# Designing a minibinder for a Vibrio effector binding domain

The target is the effector binding domain of a bacterial transcription activator from Vibrio.

Target sequence: MEPDIIHLPVMKFAGCREALDLHSGNLSEVQQAWYRFFHLDSGLLKHKVRNNQFWGVTSEIDSIPHTYMAGCQVAEYDLNLSTHGIETFETRAQQFARFEHRGHVDNMGETICQAFEWLKQSDFELEDTYILEMYDERCDSDYQESYVVELYFPVQHTNRG

Starting binder: SKRKWRKLELYYTAIYFGREGVLDFLKSMDSDELDELIEDNEEDIRSFLIRLHETDPKYADLDPDEVESIDIDDLKEMVRSVLN

Modelled complex:
């Protein structure tokens, strides 16, 4: 499969974050992040960029272990987010390799493996230590095998003299 | 370098394939890549081995005090023993 290479501006995200580790089933932590996010008071995030569009963020943040954040994109941050257990993540204006997962979400691991293999063979390298997952109306289908999830890998060209 | 990709790949493997997936991922790496991954992620690897001992009877013979105390070269040998 081949990605689209796109440039995106700064993006701001707000959501619920869970710590990950290598030895437990992290799907429960990912599911907990989404559960917490969708059970937030509907009035807490007043500046969503797009309703019905949701983002998962797998990232390493400084000295904190790898985390997963379930949330949405916001134009600006509301006050008092931390008192409601809402955390933030912000990207730089940069290039992304955008891959699509098509099919049942249980097979998303295979799509992500294929994305890494494509990037290893490419003239791109990962620019930052995070990956974005975007979910929208294409994941509301009654037919789970028709789901589309967009995967964003921050990249830069490795062209060198 | 490609080293950032291996750490992200390791964690995505843990997310979507769990503990058995992590073992399979490590088994699939060539020897130099595995050494580099262990060097770059020493504490995560030690914690992983300790959790294998704690949660899986197959690995009950791993000694958690040994996992914590051995040097990096011995850790690499221990990982390879666990994978075989």
């Amino acid at each position: 499969m081949e990605p689209d290479i796109i440039h995106l501006p700064v993006m701001k995200f707000a959501g619920c974050r869970e710590a990950l580790d290598l030895h437990s089933g992290n799907l429960s932590e990912v599911q907990q992040a989404w559960y917490r996010f969708f059970h937030l008071d509907s009035g807490l995030l007043k500046h969503k960029v797009r309703n019905n569009q949701f983002w998962g963020v797998t990232s390493e943040i400084d000295s904190i272990p790898h985390t997963y954040m379930a949330g949405c994109q916001v134009a600006e941050y509301d006050l008092n987010l931390s008192t409601h257990g809402i955390e933030t993540f912000e990207t730089r204006a940069q290039q992304f390799a955008r891959f699509e997962h098509r099919g049942h979400v249980d097979n998303m691991g295979e799509t992500i493996c294929q994305a890494f293999e494509w990037l290893k063979q490419s003239d791109f390298e990962l620019e930052d230590t995070y990956i974005l997952e975007m979910y929208d109306e294409r994941c509301d289908s009654d037919y789970q095998e028709s789901y589309v999830v967009e995967l964003y890998f921050p990249v830069q060209h490795t062209n060198r003299g | 370098s490609k080293r950032k990709w291996r750490k992200l790949e390791l964690y995505y493997t843990a997310i979507y394939f769990g503990r058995e997936g992590v073992l399979d991922f490590l088994k699939s790496m060539d020897s130099d890549e595995l050494d580099e991954l262990i060097e770059d992620n020493e504490e995560d690897i030690r914690s992983f081995l300790i959790r294998l001992h704690e949660t899986d009877p197959k690995y009950a013979d791993l000694d958690p005090d040994e996992v914590e105390s051995i040097d990096i070269d011995d850790l690499k040998e221990m990982v390879r023993s666990v994978l075989n």

All structures here are modelled, so every effect on binding is a prediction rather than a measurement.

## Design 1

Q: What do the mutations W5M, L10I and Y16K do to predicted binding?

A: They weaken it greatly, leaving no reliable model of the complex. In the parent, the binder's Trp5 covers the target's Leu119 and Leu126, Leu10 meets target Leu22, and Tyr16 hydrogen-bonds to target Glu133. All three sit in helix 1, and their effects cannot be separated.

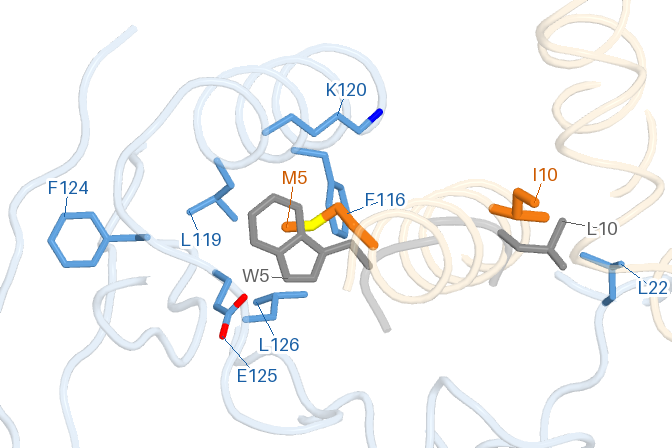
W5M and L10I near target Leu22, Leu119 and Leu126, with old side chains gray, new ones orange and target residues blue. The close-ups each come from a single predicted structure, whose polar contacts are dashed; the text goes by what most predictions agree on, which may be fewer bonds.

## Design 2

Q: Do L8Y, Y12I and I15Y weaken predicted binding?

A: Yes, and their placement becomes uncertain. The parent's Leu8 and Tyr12 share the target's hydrophobic Phe116 and Ile131, while Ile15 touches target Leu20. Reshaping them together may spoil that fit.

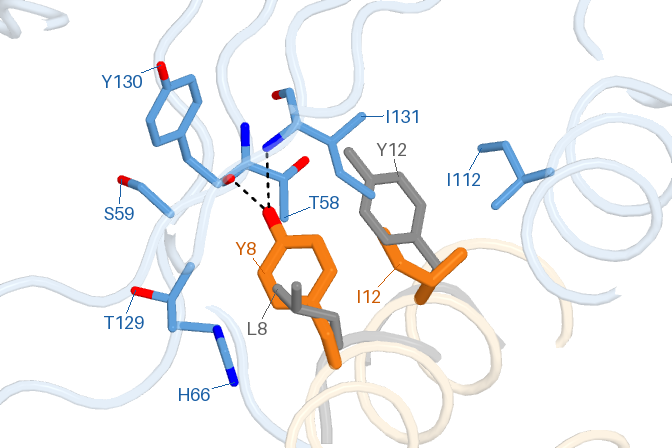
L8Y and Y12I near target Thr58, Ile112 and Ile131.

## Design 3

Q: Is a colleague right to expect K4A to bind more poorly than the parent?

A: No, predicted binding is comparable. The binder's Lys4 rests against target Thr129, which alanine hardly reaches, so that contact seems dispensable. The parent is retained.

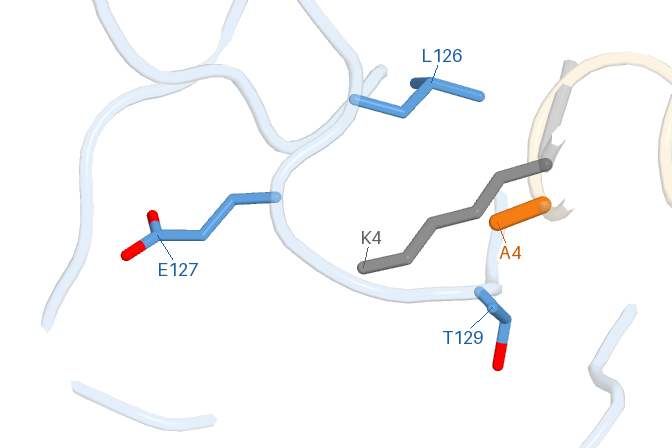
K4A beside target Glu127 and Thr129.

## Design 4

Q: Is I15R predicted to strengthen or weaken binding?

A: It is predicted to strengthen it. The binder's Ile15 touches only target Leu20 and Asn26. Arginine reaches the target's Leu27, Val30 and Tyr68, hydrogen-bonds to Thr58 and forms a salt bridge with Glu133. Its length and positive charge appear to suit this site. This design becomes the parent.

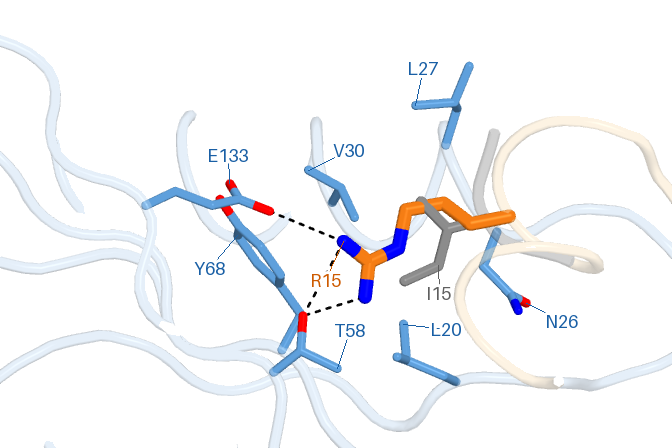
I15R among target Val30, Thr58, Tyr68 and Glu133.

## Design 5

Q: Is R15K a gain-of-affinity mutation?

A: No, predicted affinity falls sharply, with no dependable bound arrangement. Lysine keeps the charge but is shorter and lacks arginine's flat, branched tip, so it may be unable to engage target Thr58 and Glu133 together.

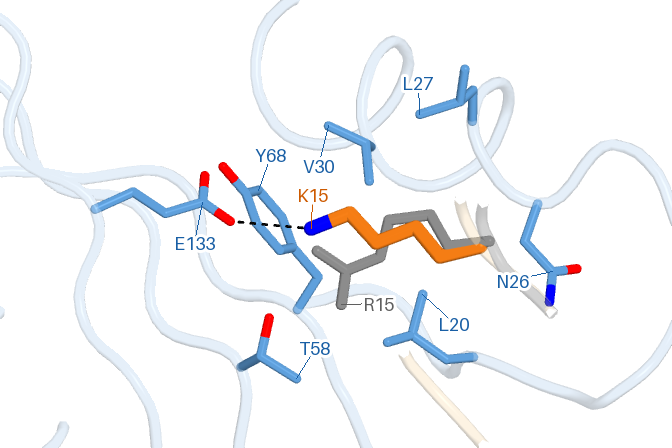
R15K near target Thr58 and Glu133.

## Design 6

Q: Does Y11F strengthen the binder's hold on the target?

A: No, predicted binding stays roughly where it was. Either ring lies against the target's Leu20, Leu22 and His66, suggesting that the hydroxyl adds little. The parent keeps Tyr11.

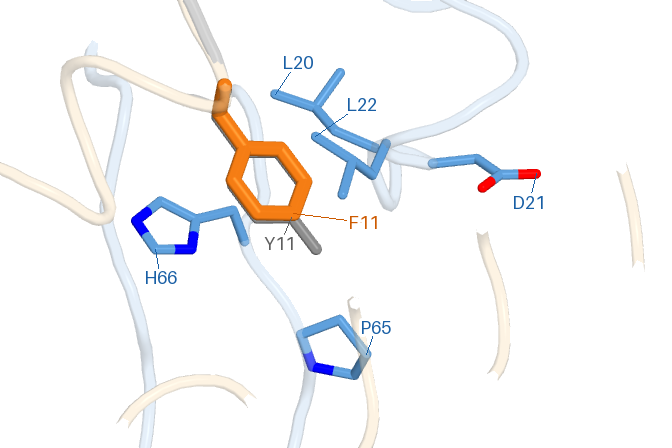
Y11F beside target Leu20, Leu22 and His66.

## Design 7

Q: What do Y12W, Y16F and F17Y do to binding?

A: They are predicted to weaken it. The binder's Trp12 lacks tyrosine's hydrogen bonds to target Thr58 and Glu133, and Arg15 also loses its bond to Thr58. Phe16 keeps its predecessor's contacts, while Tyr17 trades target Cys113 for a backbone hydrogen bond to target Glu110. The lost polar bonds are a plausible cause.

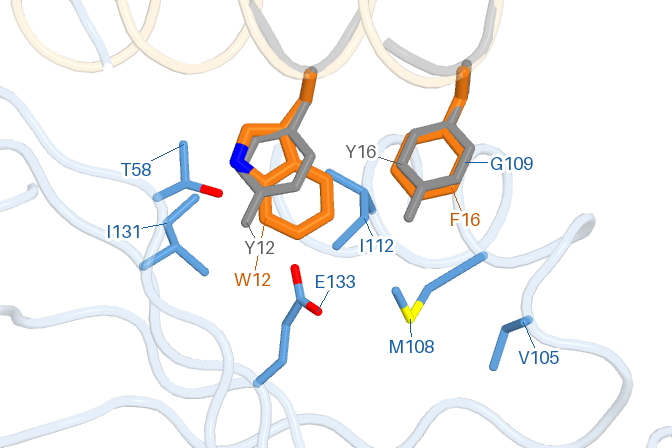
Y12W and Y16F near target Thr58, Met108 and Glu133.

## Design 8

Q: Do E9I, Y12N and Y16I weaken binding?

A: Yes, severely by prediction, and the binder cannot be placed with confidence. The mutations remove two aromatic rings and the binder's Glu9, which forms a salt bridge with target Lys120. Any of these losses could contribute.

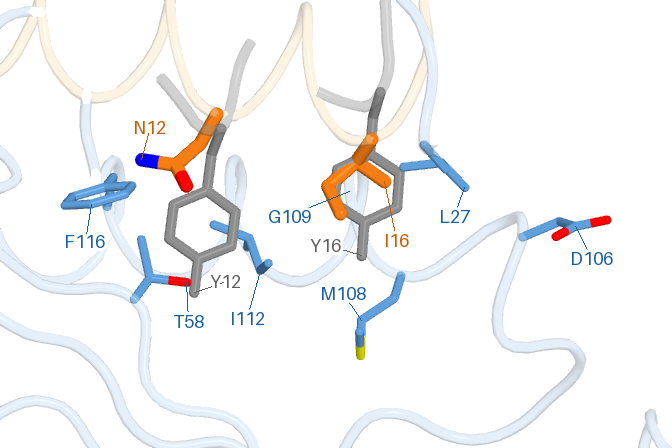
Y12N and Y16I near target Thr58, Met108 and Ile112.

## Design 9

Q: Should we expect Y12K, R15K and F48W together to bind more poorly than the parent?

A: Yes, far more poorly in the model, which finds no convincing complex. Both binder partners of target Glu133 are replaced, as is helix 3's Phe48, which touches target Leu22 and His23. R15K is damaging alone, so this says little about the other two.

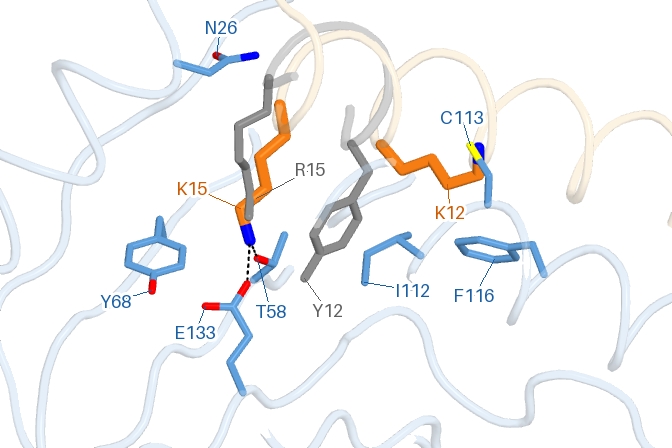
R15K and Y12K near target Thr58, Tyr68 and Glu133.

## Design 10

Q: Are A14V, R15S and D44E predicted to strengthen or weaken binding?

A: They are predicted to weaken it greatly, leaving the binder's position unresolved. Serine cannot supply Arg15's salt bridge, a likely cause. However, the binder's Ala14 and Asp44 both touch target Leu22, where larger side chains might cause crowding.

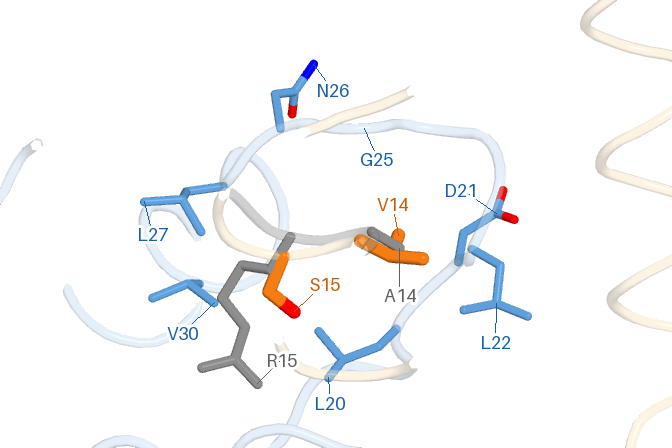
R15S and A14V near target Leu22, Asn26 and Val30.

## Design 11

Q: Does E9Y bring a gain in affinity?

A: No, it reduces predicted affinity. Tyrosine adds contact with target Cys113 and replaces a like-charge encounter with target Glu117 by a hydrogen bond. But it gives up the salt bridge to target Lys120, which seems to matter more.

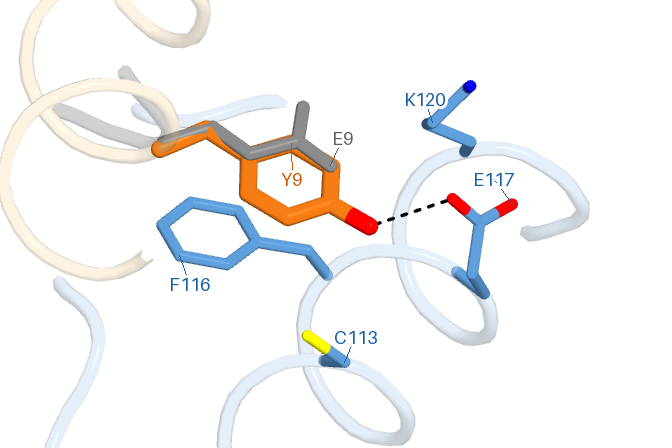
E9Y among target Cys113, Glu117 and Lys120.

## Design 12

Q: Does Y16F alone strengthen the binder's hold?

A: Yes, predicted binding improves. The ring stays on the target's Met108 and Gly109 and exchanges Leu27 for Ile112. The parent's Tyr16 makes no hydrogen bond to the target, so shedding its hydroxyl may suit this nonpolar patch. The gain comes despite Arg15 losing its bond to target Thr58. This design becomes the parent.

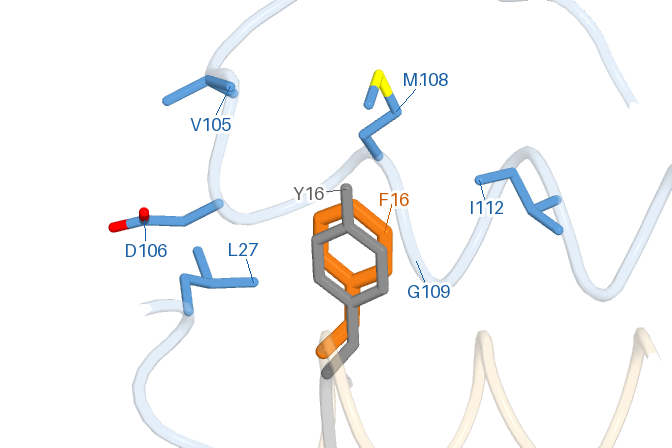
Y16F beside target Met108, Gly109 and Ile112.

## Design 13

Q: What do W5A, K7N and A14S do to binding?

A: They strengthen predicted binding, and this design becomes the parent. Ala5 keeps only target Phe116 and Leu126 from tryptophan's broad footprint, and Asn7 gives up a salt bridge to target Glu60. In return, Ser14 hydrogen-bonds to the backbone of target Leu22, and the binder's Ser1 makes a backbone bond with target Leu126. The binder's Ile45 also reaches Leu22, and its Glu9 no longer sits close to target Glu117. The helix may settle better, but no single mutation can be credited.

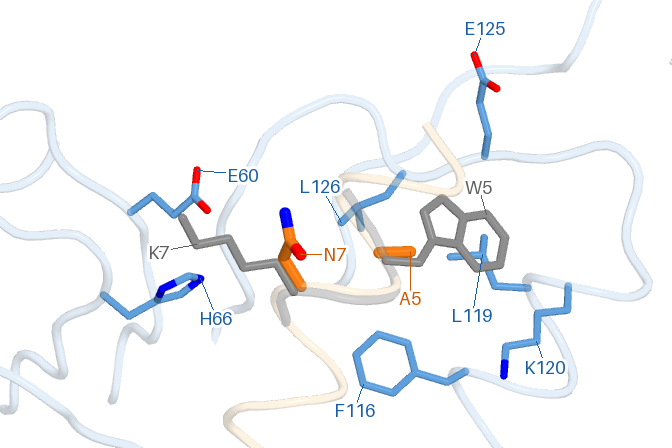
W5A and K7N near target Glu60, Phe116 and Leu126.

## Design 14

Q: Does L10N weaken predicted binding?

A: Yes, greatly. The binder's Leu10 lies against target Leu22, whereas asparagine only grazes target His23. The binder's Ser14 and Ile45 also lose their packing against Leu22, suggesting that a polar residue here loosens a whole hydrophobic cluster.

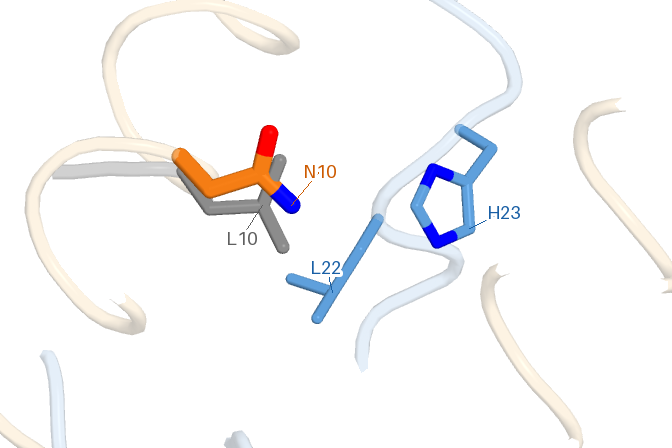
L10N beside target Leu22 and His23.

## Design 15

Q: Would V67I be expected to bind more poorly than the parent?

A: No, predicted binding is comparable. This helix 4 position makes no lasting target contact with either side chain. Elsewhere, the binder's Ser1 switches from target Leu126 to Glu125 with no evident effect. The parent keeps Val67.

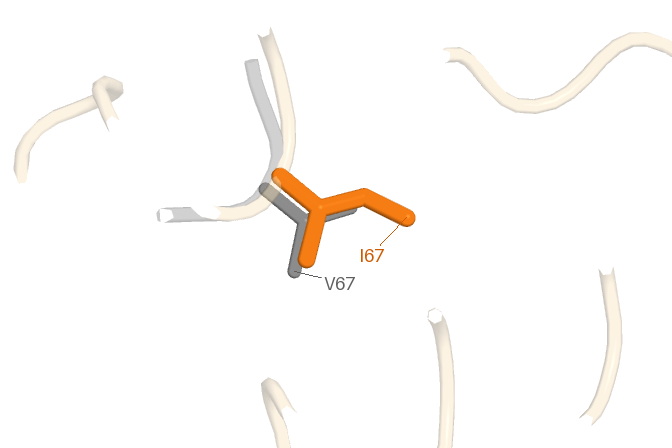
V67I, with no target residue close enough to be drawn.

## Design 16

Q: Are L8H, L10V and S14M predicted to strengthen or weaken binding?

A: They are predicted to weaken it. The binder's His8 brings a polar ring against target Phe116 and Ile131, Val10 leaves target Leu22 for Ile64, and Met14 cannot make serine's hydrogen bond. Helix 3 also loses contacts with target Leu22 and His23. The loss may be shared among the three.

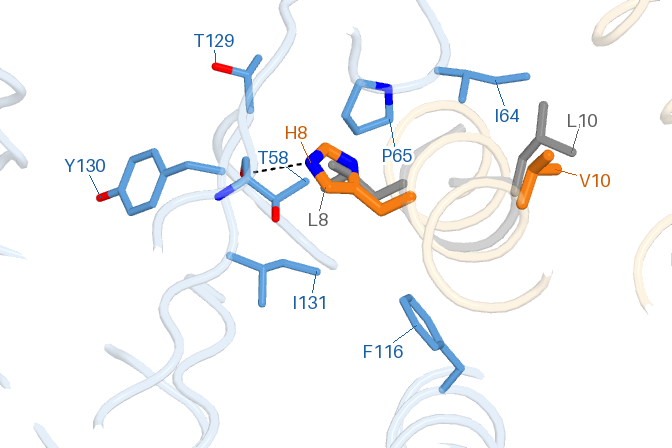
L8H and L10V near target Ile64, Phe116 and Ile131.

## Design 17

Q: Is Y12W alone a gain-of-affinity mutation?

A: No, predicted affinity drops steeply. Tryptophan still touches the target's Ile112 and Ile131, but loses contact with Phe116 and the hydrogen bonds to Thr58 and Glu133. The site appears to need tyrosine's shape and hydroxyl.

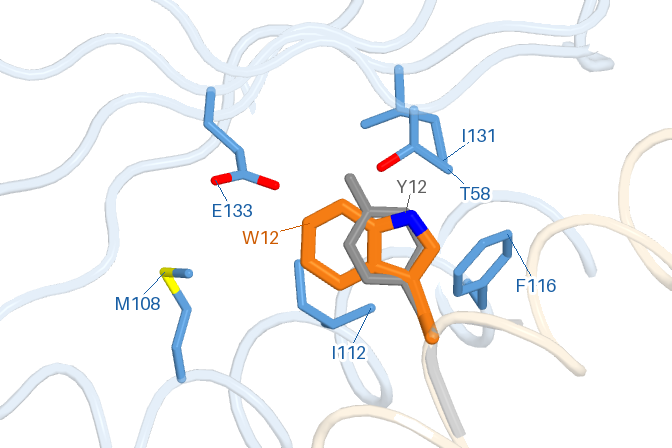
Y12W among target Thr58, Phe116, Ile131 and Glu133.

## What the predictions favor

The best design overall is Design 13, which carries W5A, K7N, A14S, I15R and Y16F. It has a confidently modelled interface and is predicted to bind far better than the starting binder.

Final binder: SKRKARNLELYYTSRFFGREGVLDFLKSMDSDELDELIEDNEEDIRSFLIRLHETDPKYADLDPDEVESIDIDDLKEMVRSVLN

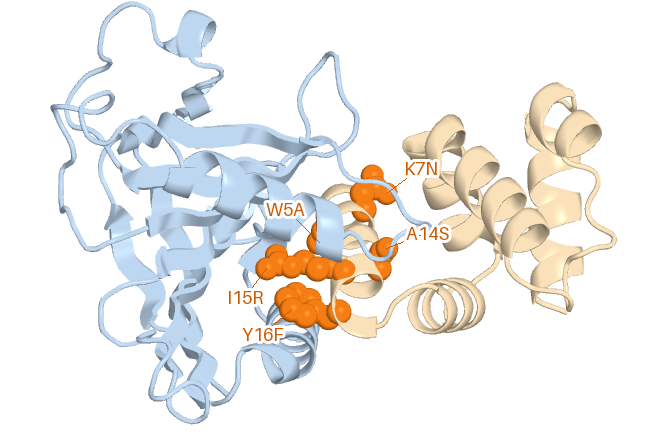
The final complex, with the target pale blue, the binder pale orange and side chains that differ from the start as orange spheres.

The binder's helix 1 carries most of the interface. The predictions favor Tyr12 and Arg15 converging on target Glu133, with Tyr12 also bonding to target Thr58, and an acidic Glu9 facing target Lys120.

Around these, they favor nonpolar packing: the binder's Leu8 on target Phe116 and Ile131, Phe16 on target Met108, and tyrosine or phenylalanine at position 11. Target Leu22 is best enclosed by the binder's Leu10 and Ser14, supported by Ile45 and Phe48 from helix 3. Binder positions 4, 5 and 7 appear not to need large side chains.

The predictions advise against lysine at binder position 15, tryptophan at 12, asparagine at 10, and trading the charge at 9 for a tyrosine ring.